# Fitting a nanobody to an acidic site on a PqqD family protein

The site on this PqqD family protein from Sphingomonadales mixes three kinds of chemistry: hydrophobic side chains, a strand with backbone available for hydrogen bonding, and a helix crowded with carboxylates. A binder has to cover the greasy surface without cutting the polar groups off from water and leaving them unpartnered.

Target sequence: MNLTDPITLSEDVVAREVGDETMLLDLASGTYFGLSTVGGRFWQFLEDGMSVTTARDRLLELFEVEAEELDADLTDLLGQLAQQGLIAVP

Starting nanobody sequence: QVQLVESGGGLVQPGGSLRLSCAASGFNFGISGMTWVRQAPGKGPEWIAVIRLDGTTYRTDSTKGRFTISRDNAKNTLYLQMTSLKPEDTALYYCAKISLLILGPAYRGPGTQVTVSS

In silico complex, binder last:
């Protein structure tokens, strides 16, 4: 899965902030997915309509993280979200 | 999918040594941060050490100088070298992949038991 792939967010997912962390709740299945502060901000950017690559670039501006590590972790996150039906990759 | 399998635990006398291994697959090991965590019966998890992708390590104060984390990216294997073992080190030891983005239990192995007893 490439960071440049277009994605859509599931209409059945609700994000809730708990302290500095974010919980994604899938209303269709009743399961949840936990995101760190950085992961939660990424989801928020997607909800705001940013592409994955735009959101990724914004994360690099906001957090002291290495680009190579972030890209690997984003690829993993997107794969897991898609596997659980929280996003779709046409 | 992420798979982590620990080995090298066992029964050892106080003062002894063990080297734990963690075989990793299903993700890009060489650019992932990794950690060792232990959990004694009836206690919460206690992190032991972290190794970042650039090789930088951090260790908990209580095991500093006795436990050394290392990795071999060519073999996709994480190690914990333990020396001068004490009864209080008795615990289930497991490795975990660190994620910048994801919280949750999916990124750790089942663990290997270390028992230090005279």

All structures and outcomes here are computed predictions, and real binding may differ. Numbering is sequential along each chain and follows no antibody scheme.

At the start, the binder makes most of its contacts through CDR3. Its L100, L101, I102 and L103 form a hydrophobic stretch whose backbone hydrogen-bonds to target G34, S36 and D73. Around them, binder I31, R52, L53, K97 and Y107 meet the acidic helix. This design is the first running best.

## R52H, L100A and L103H

What these replacements do to predicted binding is weaken it. In the running best, binder R52 forms a salt bridge with target E69, L100 rests against target V65 and L70, and L103 lies along the strand. The variant cannot be placed reliably, so its contacts are unknown. Lost charge and lost packing are both plausible costs.

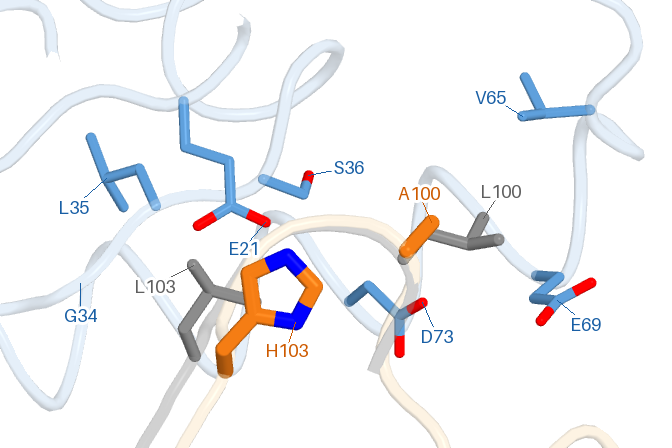
L100A and L103H near target G34, L35, V65 and D73, with old side chains gray, new ones orange and target residues blue. Here and below, any dashes link polar atoms that lie close in one sampled model; the description keeps to bonds found in a majority of the models.

## R52F and L101A

This pair in the binder is predicted to weaken binding to the target. Phenylalanine cannot pair with the charge of target E69, and alanine would fill little of the hollow that binder L101 occupies among target V38, G39, L70, L74 and L77. No dependable pose emerges, and either change could be responsible.

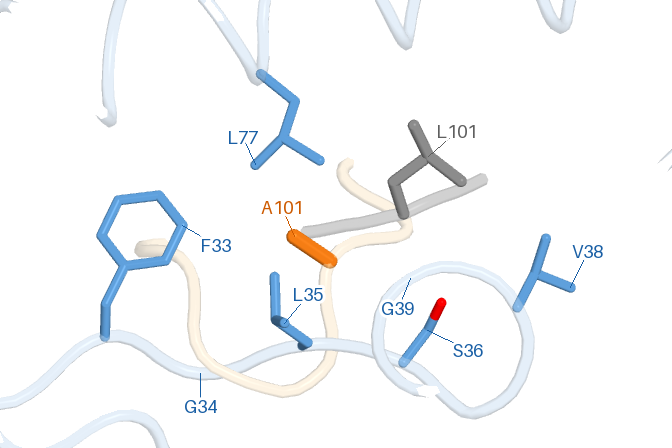
L101A, laid onto the earlier pose, beside target S36, V38, G39 and L77.

## R52T, L103G and Y107F

The takeaway for these three is that predicted binding deteriorates. Threonine gives up the salt bridge to target E69, and phenylalanine lacks the hydroxyl of binder Y107, which hydrogen-bonds to target D76 and Q80. Glycine may also loosen the loop where it meets target G34. These remain inferences, since the variant's placement is uncertain.

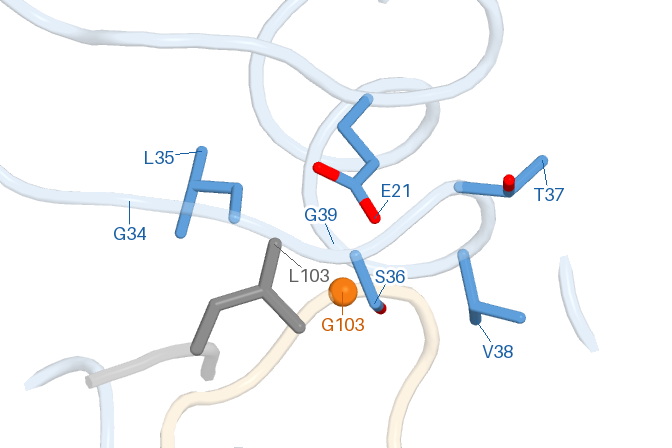
L103G, laid onto the earlier pose, with target E21, G34, L35 and S36.

## L100K and L101S

The predicted binding outlook for this pair is strongly negative. Both binder leucines contact target L70 and its neighbours. Putting a charge and a small hydroxyl there probably removes much of the hydrophobic burial, and the nearby acids evidently offer lysine too little in return. The model settles on no convincing complex.

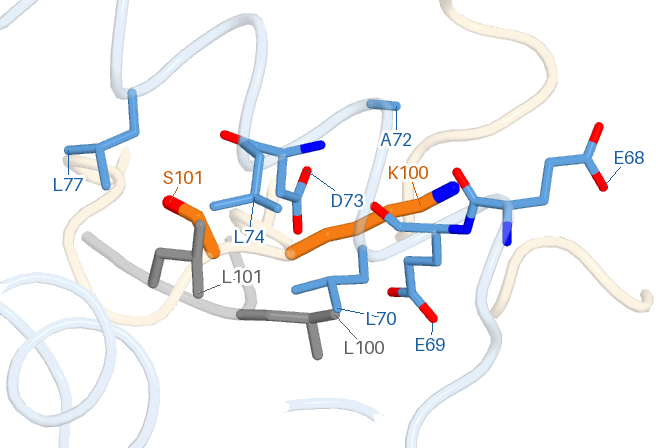
L100K and L101S, laid onto the earlier pose, against target E69, L70, D73, L74 and L77.

## S99K and I102E

For binding to the target, these replacements are predicted to be detrimental. Binder S99 only grazes target D73, so lysine might seem a natural partner, but no trustworthy pose shows such a pairing. Binder I102 sits on target F33 and L77, where glutamate would probably be costly to bury and repelled by the acidic helix.

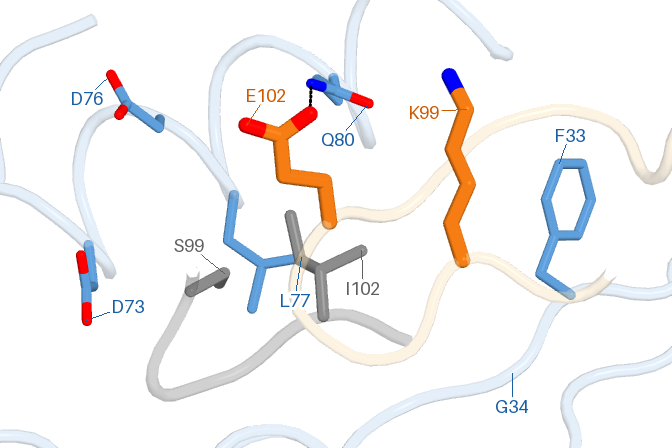
S99K and I102E with target F33, D73, D76 and L77.

## L101V and I102R

What this pair does to modelled binding is weaken it. Valine keeps binder position 101 hydrophobic but shortens its reach, while arginine brings a charge to the nonpolar patch at target F33 and L77. Arginine is the more drastic change chemically, though the effects are not separated and the new contacts are unresolved.

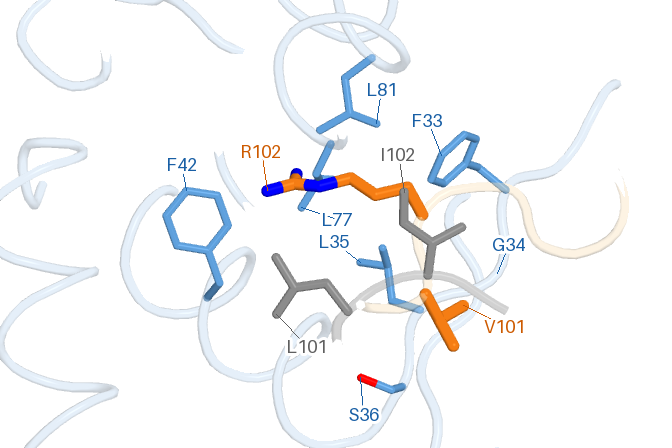
L101V and I102R, laid onto the earlier pose, near target F33, S36 and L77.

## L101Q and I102K

Together in the binder, these are expected to weaken binding greatly. The original side chains both touch target L77 and between them cover target F33, V38 and L74. Two long polar replacements would presumably pay to shed water against that surface, and the variant has no reliable pose. As with L100K and L101S, making adjacent residues in this stretch polar brings a large predicted loss.

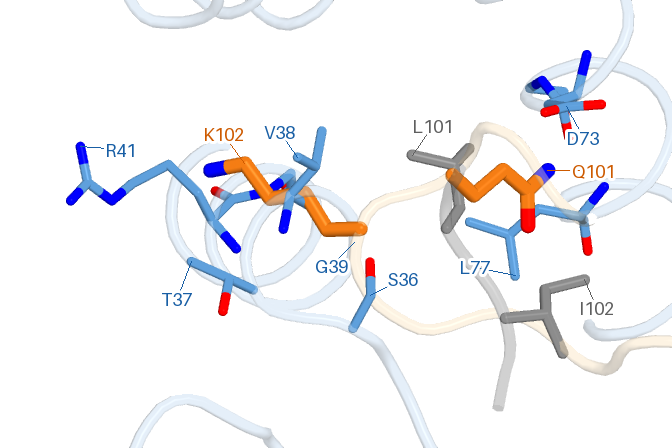
L101Q and I102K, laid onto the earlier pose, beside target V38, G39, L74 and L77.

## L53S, L100P and L103A

Here the takeaway is that computed binding deteriorates. The binder loses leucines that lie against target E69, against V65 and L70, and along the strand at G34 and L35. Proline also restricts the CDR3 backbone. With the complex poorly defined, the loss cannot be divided among the three.

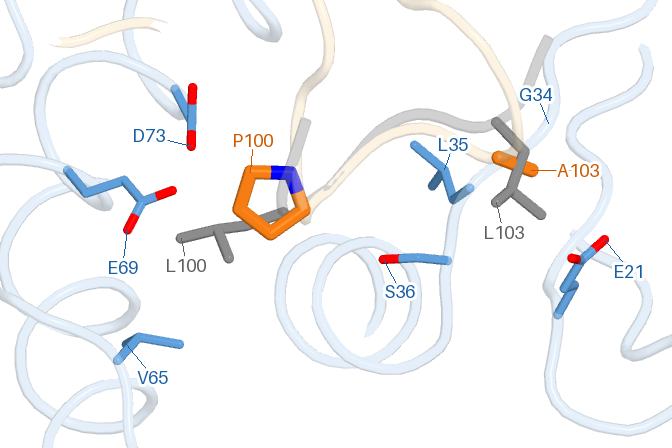
L100P and L103A with target G34, L35, V65, E69 and D73.

## K97R, L100V and L101I

The predicted binding outlook for this set is negative. Each replacement is conservative: arginine keeps the charge that binder K97 offers target D73, and valine and isoleucine stay hydrophobic. Branching close to the backbone at consecutive positions may fit poorly against the helix, but there is no credible pose to confirm that.

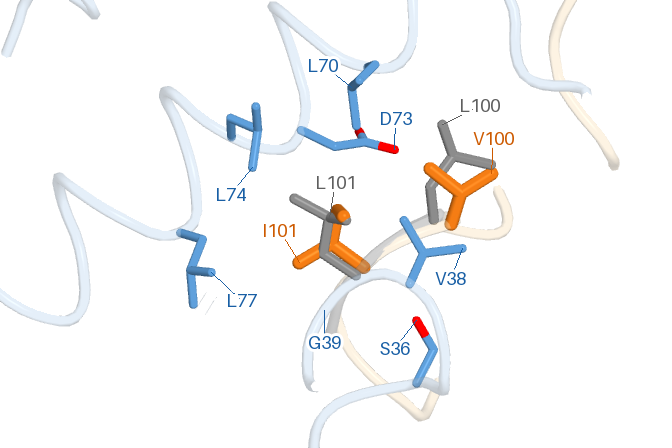
L100V and L101I among target V38, L70, D73, L74 and L77.

## L100P

For binding to the target, L100P alone is predicted to be detrimental. Binder L100 makes backbone hydrogen bonds with target S36 and D73 while its side chain lies on V65, E69, L70 and D73. Proline has no amide hydrogen to donate and much less reach, so it could disturb both roles. The variant's geometry is uncertain, but this loss belongs to a single position.

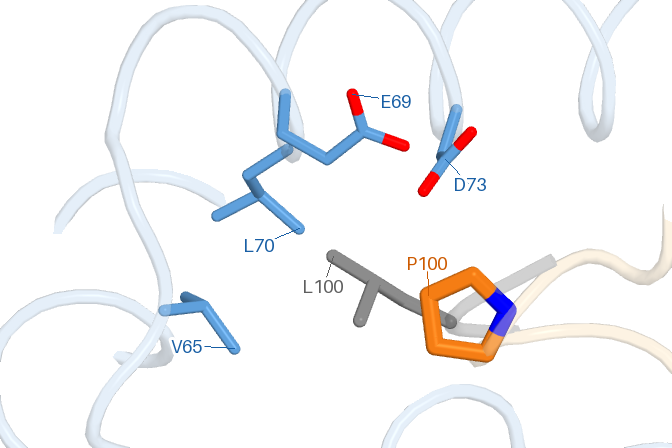
L100P beside target V65, E69, L70 and D73.

## L53S, L101I and I102F

What these three do to expected binding is weaken it. Serine removes the binder leucine that rests on target E69, and the other two reshape the hydrophobic surface facing target F33, V38 and L77. A poorer steric fit is possible, although the model cannot position the variant well enough to show one.

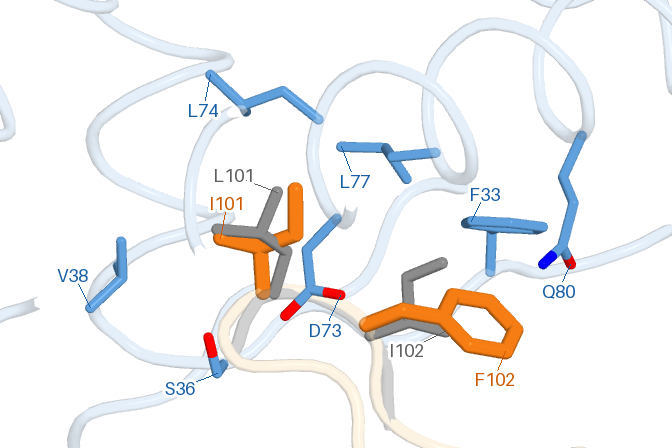
L101I and I102F with target F33, V38, L74 and L77.

## L100I

L100I in the binder leaves predicted binding about as it is. Isoleucine keeps the backbone hydrogen bonds to target S36 and D73 and the packing against V65, L70 and D73, losing only the contact with E69. The position apparently tolerates a different shape when size, hydrophobicity and backbone bonding are preserved. The starting design remains the running best.

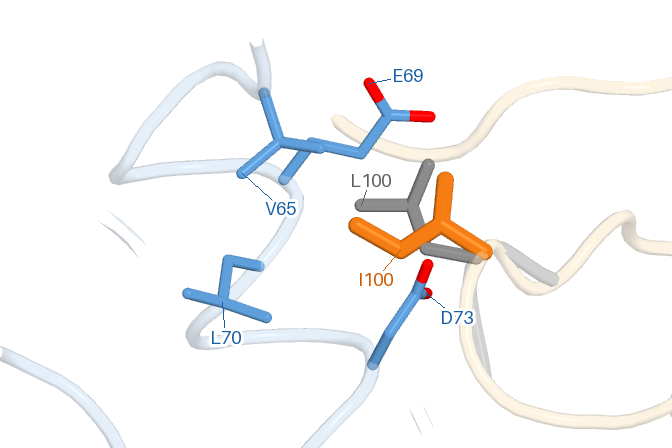
L100I against target V65, E69, L70 and D73.

## L53W, I102P and L103K

The takeaway for this combination is that modelled binding deteriorates. Tryptophan adds bulk beside target E69, and lysine brings a charge near target E21. Proline replaces the binder isoleucine on target F33 and L77, between two residues that pair with the target's backbone. Distortion there is a reasonable suspicion, but no clear pose is available to test it.

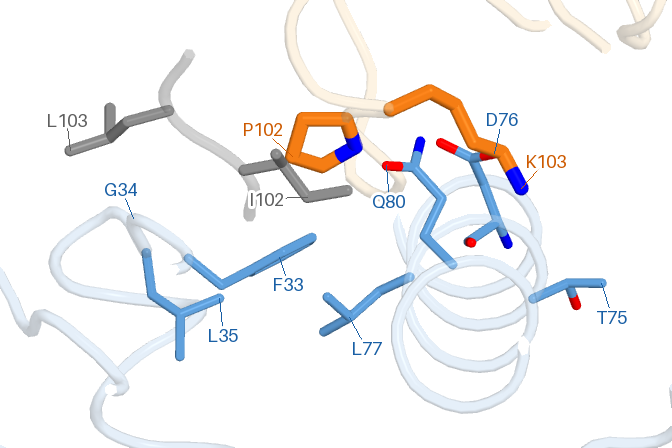
I102P and L103K, laid onto the earlier pose, near target F33, G34, L35 and L77.

## I31V and L103S

The predicted binding outlook for this pair is positive, and the variant becomes the running best. In CDR1, binder V31 still touches target E68 but no longer reaches A72. Binder S103 keeps the backbone hydrogen bond to target G34 and the contact with L35, giving up leucine's packing against E21, G34 and S36. Elsewhere, binder L53 gains contact with target E66, and Y107 stops leaning on target Q80.

These contacts, mostly losses, do not explain the gain. A small polar residue may sit more comfortably beside target E21, but neither replacement is tested alone.

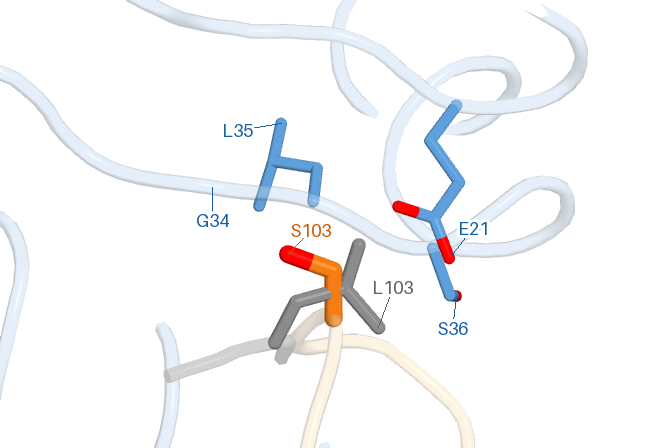
L103S beside target E21, G34, L35 and S36.

## L53S and S103A

For binding to the target, this pair is predicted to be roughly neutral. Binder S53 makes no lasting contact where leucine touched target E66 and E69, while A103 keeps the backbone bond to target G34 and nestles against G34 and L35. Unless the effects cancel, neither that leucine nor the hydroxyl at 103 seems essential in this background. Neither replacement is carried forward.

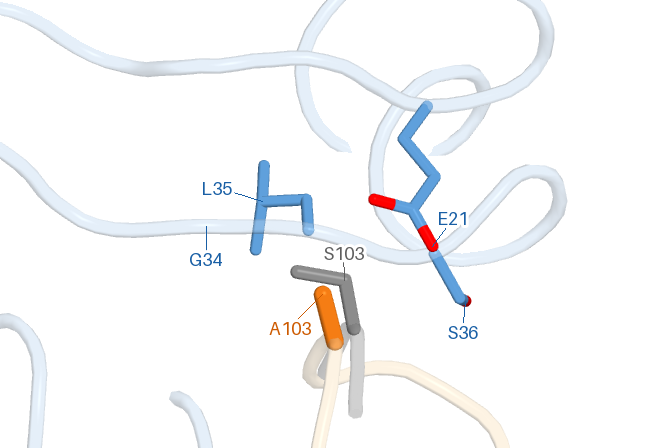
S103A with target E21, G34, L35 and S36.

## G33T, L53K and L101V

What these replacements do to predicted binding is strengthen it, and all three enter the running best. Binder G33 hardly reaches target E69, whereas threonine hydrogen-bonds to it. Binder K53 trades packing against target E66 and E69 for salt bridges with E66 and E68. Binder V101 retains the backbone bonds to target S36 and the contacts with V38, G39, D73 and L77, but falls short of L70 and L74.

The new polar contacts could account for the gain, though none is isolated. Valine is at least tolerated here, which points suspicion toward arginine in the earlier L101V and I102R variant.

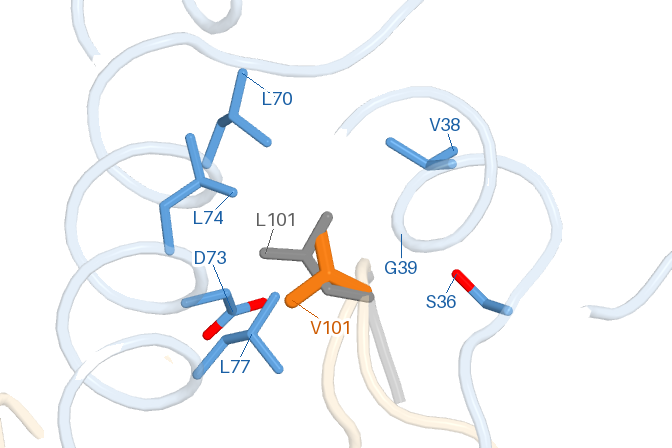
L101V among target S36, V38, G39, L70, L74 and L77.

## K53L

Restoring this leucine in the binder strengthens predicted binding, and the variant becomes the running best. The salt bridges to target E66 and E68 give way to packing against E66 and E69. Farther off, binder S103 gains hydrogen bonds to the backbone of target L35 and S36, and Y107 gains one to target Q80.

Exposed salt bridges often yield little because water competes for both partners, and leucine may seat the binder better by resting on the glutamates' methylene groups. The preceding gain therefore seems to come from G33T, L101V or both.

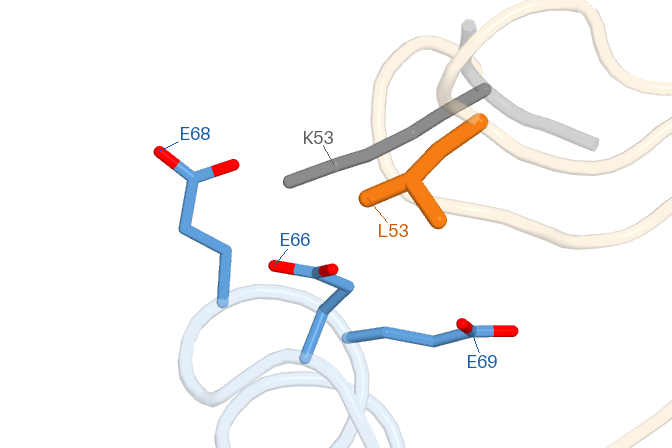
K53L beside target E66, E68 and E69.

## The design with I31V, G33T, L101V and L103S

The overall best carries these four replacements. Its predicted binding is far better than that of the start, and its modelled interface is moderately confident.

Final sequence: QVQLVESGGGLVQPGGSLRLSCAASGFNFGVSTMTWVRQAPGKGPEWIAVIRLDGTTYRTDSTKGRFTISRDNAKNTLYLQMTSLKPEDTALYYCAKISLVISGPAYRGPGTQVTVSS

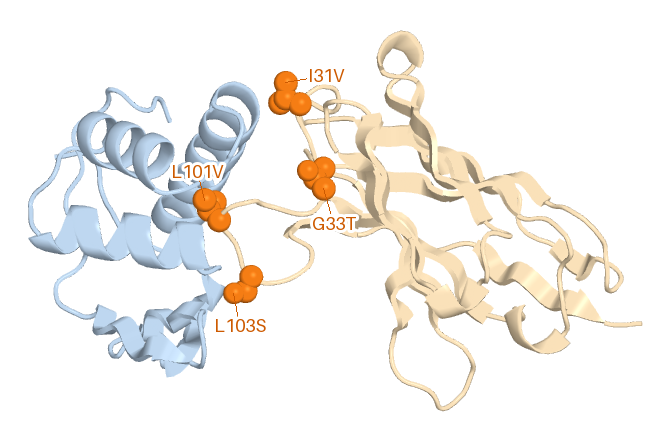
The whole final complex, with the target pale blue, the binder pale orange and the side chains of I31V, G33T, L101V and L103S as orange spheres.

## What this target wants from a binder

The predictions favor a CDR3 that hydrogen-bonds through its backbone to target G34, S36 and D73 while presenting aliphatic side chains at binder positions 100 to 102. Leucine or isoleucine suits 100, against target V65 and L70. Valine or leucine suits 101, against target V38, G39 and L77, and isoleucine suits 102, on target F33 and L77. Binder position 103 can be small, and serine there ends up hydrogen-bonding to target E21 and the nearby backbone.

Along the acidic helix, the favored design pairs binder T33 with target E69, K97 with target D73, and Y107 with target D76 and Q80, while binder V31 and L53 rest on glutamates. Binder R52 is retained, but its original salt bridge is not among the final contacts and its contribution is never isolated.

The predictions argue against proline at binder position 100 and, from combined replacements, against polar or charged side chains at 100 to 102, especially two together. Nor does an acidic neighbourhood always call for a positive charge: at binder position 53, leucine is predicted to bind better than a salt-bridging lysine.